The binder covers a largely helical patch on an anti-sigma factor antagonist from Planctomycetota. Exposed leucine, valine and methionine side chains sit beside a pair of glutamates, and the surrounding loops add a phenylalanine and several basic residues.

Target sequence: MTERQHIVVTIIGELANVRFVDKRITDSANIEDLGEELFSLVTQDRMKHILLNFLGVEFMSSAALNKLITLDKKVKEVGGILRLCCLKDEIMEVFVLTRLNRVFDIRKTEAEALRAFGAES

The starting binder is a 121-residue nanobody: QVQLQESGGGLVQPGGSLRLSCAASGRSISNDRMSWFRQAPGKEREFVAVAREAGRTEFYADSVQGRFTVSRDDAKNTVYLQMNSLKPEDTAVYYCAIYKIPSFLELEFYWGQGTQVTVSA

A model of the two together, with the target as the first chain:
């Protein structure tokens, strides 16, 4: 069994509540590993509801954003819901510039995101 | 009111370099974010790079990371895009844009008129 290196996952009922280990998500080898860890939530753990909590994340490269796009596709393919929360303004700026704010369901706080998942039940 | 004028475009061979300039008039840009977008024929305008105010990290689209460098000279009220290792895929009209942060809604952009970059063998 391999422990995940780039995310910390807390299971809340059917929800995977995910925190990122790294403040700056930029290294290409680490981004590939991060992607596989994220995808495994769907492919191995069979989670349909995923919250990505960006608290503590200071920078994310475009390659890392591409992994999030792939995760969203995998979650939608199984009828699940992916939400993001706690994006710093500088990271949110990147989402707006690249139009990813229109792809992802982004909530300001973890509490707001968790309430949205509760309303889904 | 701010007005933006791009310059420095032209025809260049693959592997070549160009330096684009975007001169702003009507107000100082020192507190604004300056970005570059591009639009190839038949495609939507896409994000290229953002030059934030001093001390903040620039951000680049994945397709140009490592080849393009954005910079600014607030004293000259100008932003630059150094484009190296140019490819035919980089052929587009390049626009500079100015906007203010933070916002979780759509950004309001002021656009220049654009400058053509053509990369062909």
């Amino acid at each position: 069994m391999t422990e995940r290196q780039h995310i910390v996952v807390t299971i809340i009922g059917e929800l995977a509540n995910v925190r990122f280990v790294d403040k700056r998500i930029t290294d290409s080898a680490n981004i590939e590993d991060l992607g596989e860890e994220l995808f495994s939530l769907v492919t191995q753990d069979r989670m349909k509801h995923i919250l990505l909590n960006f608290l503590g994340v200071e920078f994310m490269s475009s390659a890392a954003l591409n992994k999030l796009i792939t995760l969203d596709k995998k979650v939608k393919e199984v009828g699940g819901i992916l939400r993001l929360c706690c994006l710093k303004d500088e990271i949110m700026e990147v989402f707006v510039l690249t139009r990813l704010n229109r792809v992802f369901d982004i909530r300001k706080t973890e509490a707001e995101a968790l309430r949205a998942f509760g309303a889904e039940s | 009111q701010v007005q933006l004028q791009e310059s420095g475009g032209g025809l260049v061979q693959p592997g070549g370099s160009l330096r684009l300039s975007c001169a702003a008039s009507g107000r100082s840009i020192s507190n604004d974010r300056m970005s570059w977008f591009r639009q190839a024929p038949g495609k939507e305008r896409e994000f290229v790079a953002v030059a934030r105010e001093a001390g903040r990290t620039e951000f680049y689209a994945d397709s140009v990371q490592g080849r393009f460098t954005v910079s600014r000279d607030d004293a000259k009220n100008t932003v630059y895009l150094q484009m190296n290792s140019l490819k035919p895929e980089d052929t587009a009209v390049y626009y500079c844009a100015i906007y203010k942060i933070p916002s979780f809604l759509e950004l309001e952009f002021y656009w220049g008129q654009g400058t053509q970059v053509t990369v062909s063998a």

Numbering runs sequentially along each chain, without an antibody scheme. All the structures and binding outcomes here come from computation, and none has been measured.

At the start, the binder's F37, F47, V50, Y99, L107 and F109 surround target L97. Binder R33, R52 and Y99 make polar contacts with target E93, while binder R56 pairs with target E90. Each mutant is built from and compared with the best design so far, called the reference.

The first mutant, V50A in CDR2 with F104T in CDR3, leaves predicted binding about the same. Alanine only grazes target L97, where valine nestled against it, and threonine gives up the phenylalanine's contact with target M92. Binder L105 now meets M92, which may compensate. The starting design remains the reference.

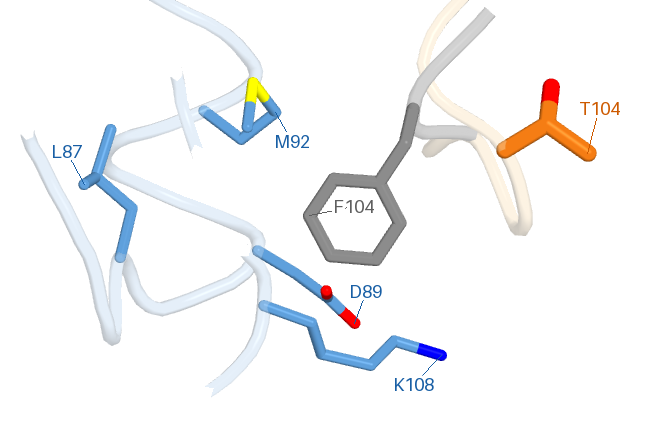
F104T near target L87, D89, M92 and K108, with the old side chain in gray, the new one in orange and target residues in blue. Here and below, any dashes link polar atoms that lie close in one sampled model; the discussion ignores those that don't recur across predictions.

Y99W with E106M, both in CDR3, makes a far poorer predicted binder. In the reference, Y99 hydrogen-bonds to target E93 and lies against target L97, while E106 forms a salt bridge with target R102. The mutant cannot be placed reliably on the target. Tryptophan is bulkier and lacks the hydroxyl, and methionine has no charge, so either mutation could be responsible.

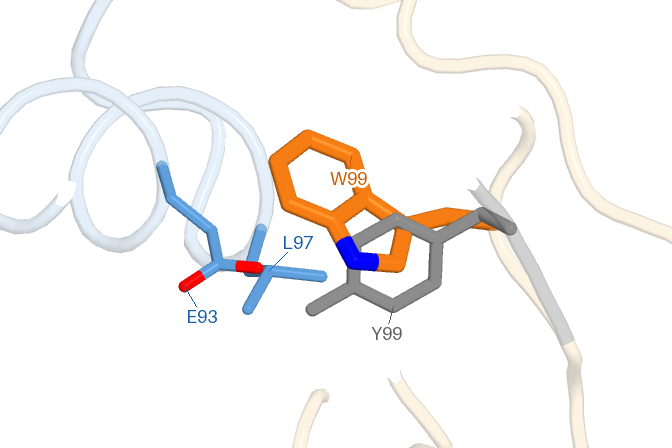
Y99W laid onto the reference pose, beside target E93 and L97.

E108D, also in CDR3, is predicted to boost binding. It shortens the side chain by one carbon and keeps the charge. Neither version makes a lasting contact with the target, so the contacts do not explain the gain. This mutant becomes the reference.

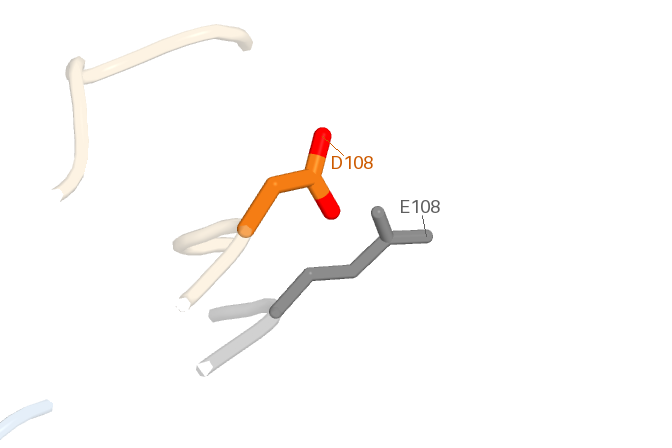
E108D, with no target residue close enough to draw.

Combining R33D in CDR1 with R56G in CDR2 brings a large predicted loss. The arginines had formed salt bridges with target E93 and E90, respectively, and no dependable binding arrangement emerges without them. Removing two positive charges and adding a negative one probably suits this acidic patch badly, though the pair cannot show which mutation matters more.

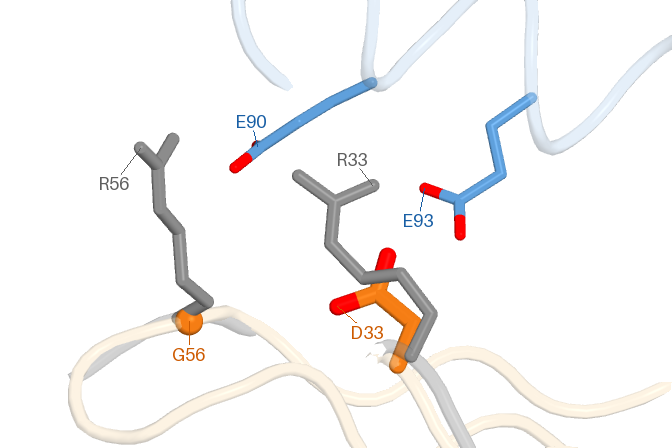
R33D and R56G laid onto the reference pose, with target E90 and E93.

With R33A alone, predicted affinity decreases sharply. Alanine is too short to lie along target E93 as arginine did and cannot pair with its charge, and the binder's placement again becomes uncertain. Losing this one side chain is enough, which suggests that its hold on E93 anchors the interface.

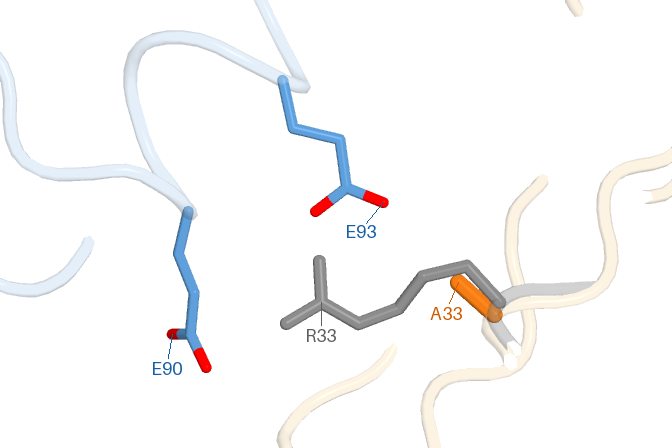
R33A laid onto the reference pose, near target E90 and E93.

R52Y in CDR2 makes little difference to predicted binding and is not kept. Arginine offered a salt bridge to target E93 and a hydrogen bond to the backbone of target E90, whereas tyrosine simply rests against E93. Binder R56 picks up a salt bridge to E93, perhaps covering for the missing charge.

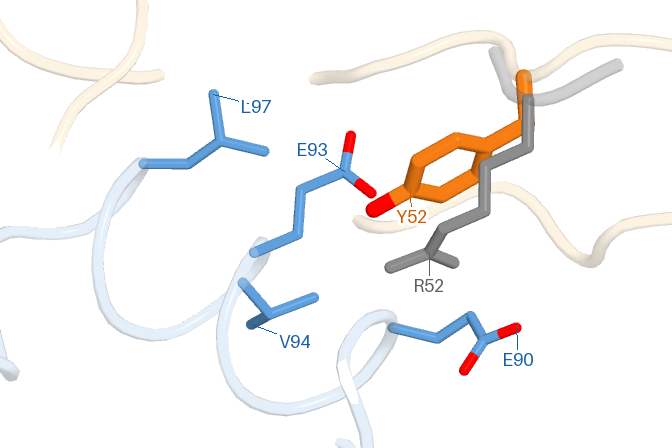
R52Y beside target E90, E93, V94 and L97.

T57N in CDR2 gives a predicted gain and is carried forward. Both small polar side chains sit against target F59, so little changes locally. Farther away, binder I101 gains a contact with target M92, which may reflect a subtly better seating of the nanobody.

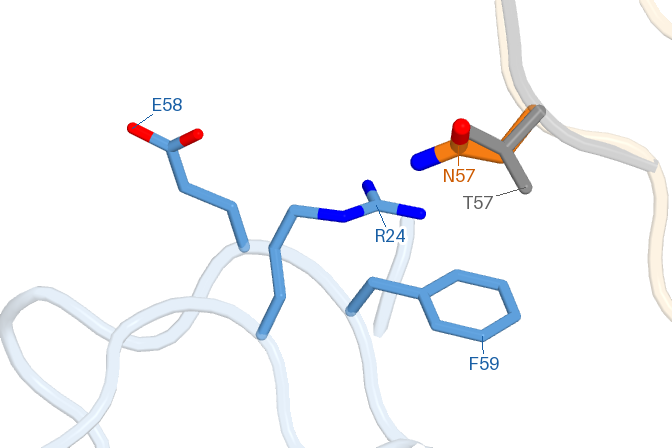
T57N among target R24, E58 and F59.

Changing the same position again, N57L, is predicted to diminish binding. Leucine still touches target F59, but binder D62 loses its hydrogen bond to target S62, and binder I101 and F104 part from target M92 and R107, respectively. A greasy side chain might seem a natural partner for phenylalanine, yet here it appears to disturb the wider fit. Asparagine stays.

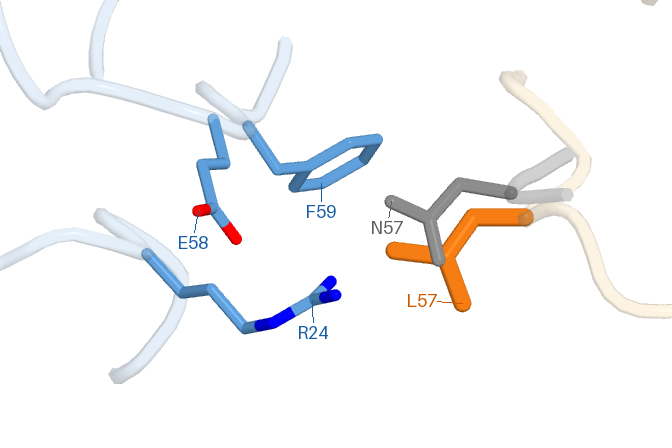
N57L among target R24, E58 and F59.

The mutant carrying R56E in CDR2 and P102R in CDR3 is a better predicted binder, and the new reference. Position 56 gives up its salt bridge to target E90, and neither new side chain engages the target consistently. Instead, contacts appear between binder R52 and target E90, binder I101 and target D89, and binder L107 and target E93. The benefit may be indirect and cannot be assigned to either mutation, but the old salt bridge is evidently dispensable here.

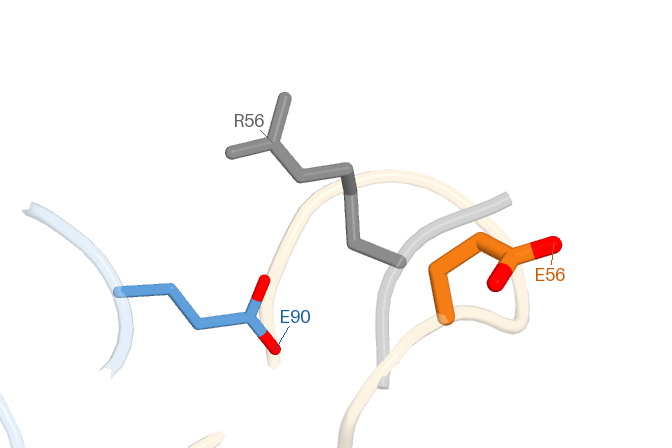
R56E near target E90.

V50D with E58Q, both in CDR2, is predicted to diminish binding greatly. Binder V50 belonged to the hydrophobic cluster around target L97, while binder E58 only brushed target F59. The mutant has no convincing docked arrangement. Alanine was tolerated at position 50 in the first mutant, so the cost of burying a charge is a plausible cause, although V50D is not tested alone.

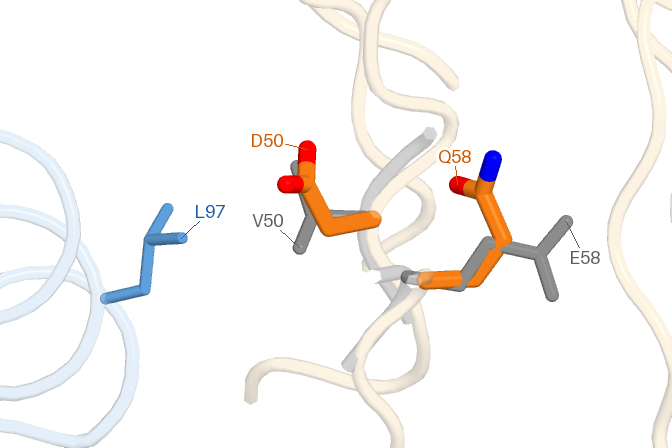
V50D and E58Q laid onto the reference pose, with target L97.

I101L in CDR3 produces a large predicted loss. Isoleucine fitted against target D89, M92 and E93, and leucine holds none of them steadily. Binder L105 also loses target V96 and binder L107 loses target E93, though binder F104 gains M92. The two side chains differ only in where they branch, so shape seems to matter here beyond hydrophobicity.

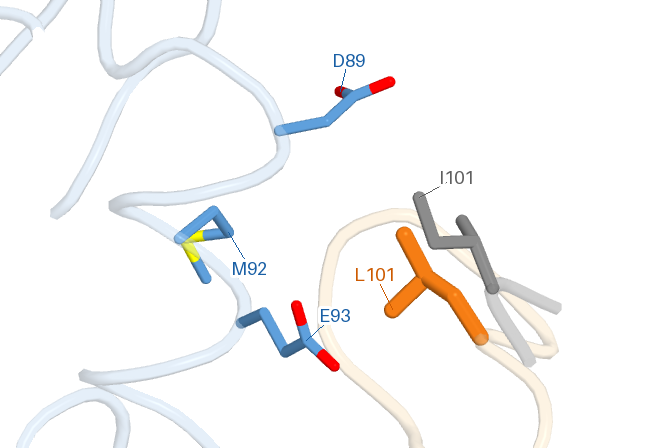
I101L beside target D89, M92 and E93.

Predicted affinity decreases steeply when R52Y is paired with N57E in CDR2. In the current reference, R52 forms salt bridges with target E90 and E93, and N57 hydrogen-bonds to target R24 and E90. The mutant docks differently, with Y52 reaching target R99 and the backbone of V96, and the backbone of E57 bonding to target R102. R52Y was harmless earlier, when binder R56 could stand in for it. That backup is now gone, and another acid near target E90 may add repulsion.

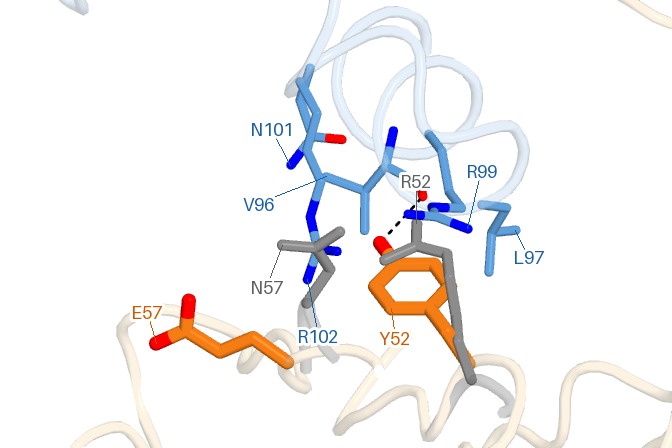
R52Y and N57E with the old binder laid onto the new pose, near target V96, L97, R99, N101 and R102.

Two other CDR2 mutations, G55E and E58N, together increase predicted affinity, and both join the reference. Position 55 makes no persistent target contact before or after, and position 58 still only skims target F59. The backbone of binder E56, however, gains a hydrogen bond to target R24, and binder F104 gains contact with target M92. A small adjustment of the loop, caused by either mutation or both, could account for this.

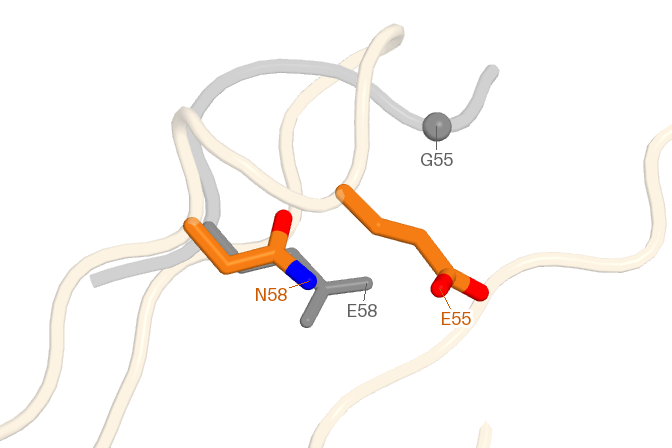
E58N and G55E, with no target residue close enough to draw.

R52K in CDR2 with F104L in CDR3 yields a much poorer predicted binder. R52 had linked target E93 and the backbone of E90, while F104 spread across target M92, I106, R107 and K108. No trustworthy pose is found for the mutant. Lysine keeps the charge but lacks arginine's broad hydrogen-bonding group, and leucine offers less surface than phenylalanine. Both positions tolerated other changes in earlier references, so the cause may depend on the replacement or its surroundings.

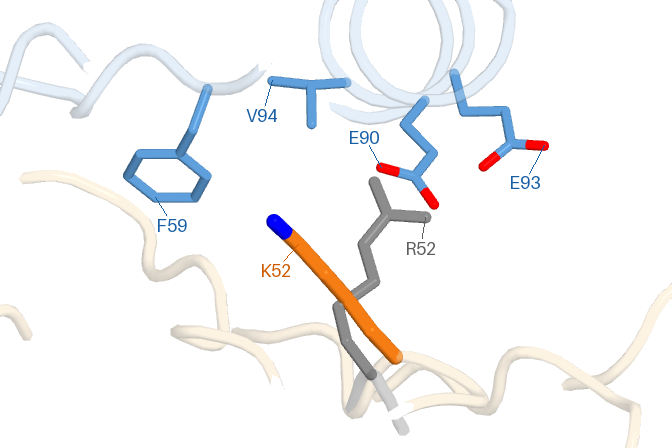
R52K laid onto the reference pose, with target F59, E90, E93 and V94.

F109D in CDR3 comes out as a predicted loss. The aromatic ring lay against target L97, and aspartate finds no regular partner. Elsewhere the contacts reshuffle: binder E44 and I101 lose touch with target R99 and D89, respectively, binder F104 trades target I106 for V96, and binder D62 gains a backbone hydrogen bond to target S62. The likely cost is a gap in the hydrophobic cover over L97.

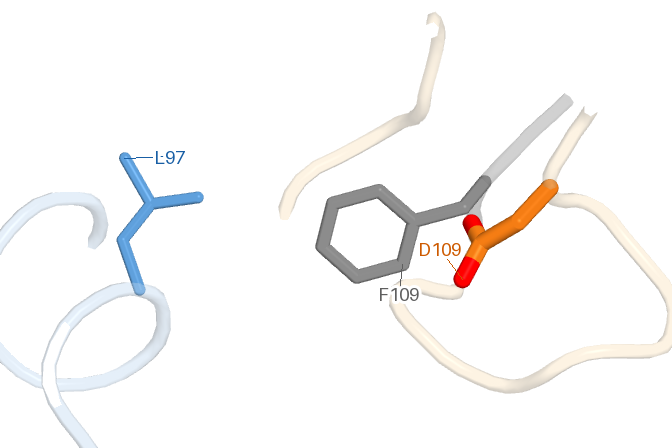
F109D beside target L97.

The best design overall is the reference established by G55E and E58N, which also carries E108D, T57N, R56E and P102R. It is a far better predicted binder than the start, with a confidently modelled interface.

Final sequence: QVQLQESGGGLVQPGGSLRLSCAASGRSISNDRMSWFRQAPGKEREFVAVAREAEENNFYADSVQGRFTVSRDDAKNTVYLQMNSLKPEDTAVYYCAIYKIRSFLELDFYWGQGTQVTVSA

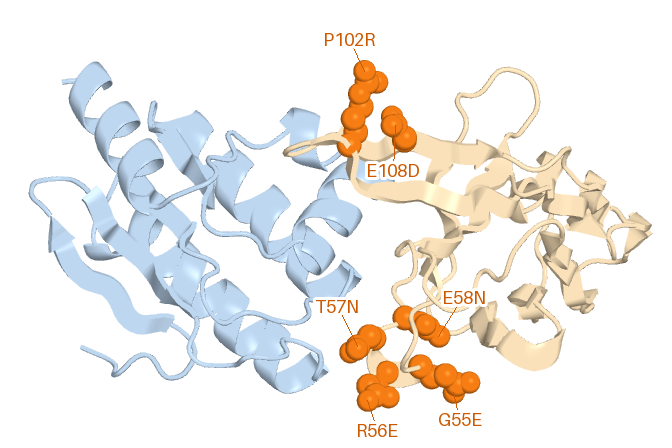
The whole final complex, with the target in pale blue, the binder in pale orange and side chains that differ from the start as orange spheres.

For this target, the predictions favor a binder that encloses target L97 in nonpolar surface and meets target E93 with positive charge and hydrogen bonds. Binder F37, F47, V50, L107 and F109 supply the enclosure, R33 and R52 supply the charge, and Y99 serves both sites. Single mutations support keeping arginine at binder position 33, isoleucine at 101 against target D89, M92 and E93, and phenylalanine at 109. At 57, near target R24, asparagine does better than threonine or leucine.

The predictions argue against placing acids beside target L97, stripping the arginines that face target E93, or assuming that a conservative swap is safe in a close fit. The predicted gains come from the edges of the interface, mostly at positions with little direct contact, while the central side chains stay intact.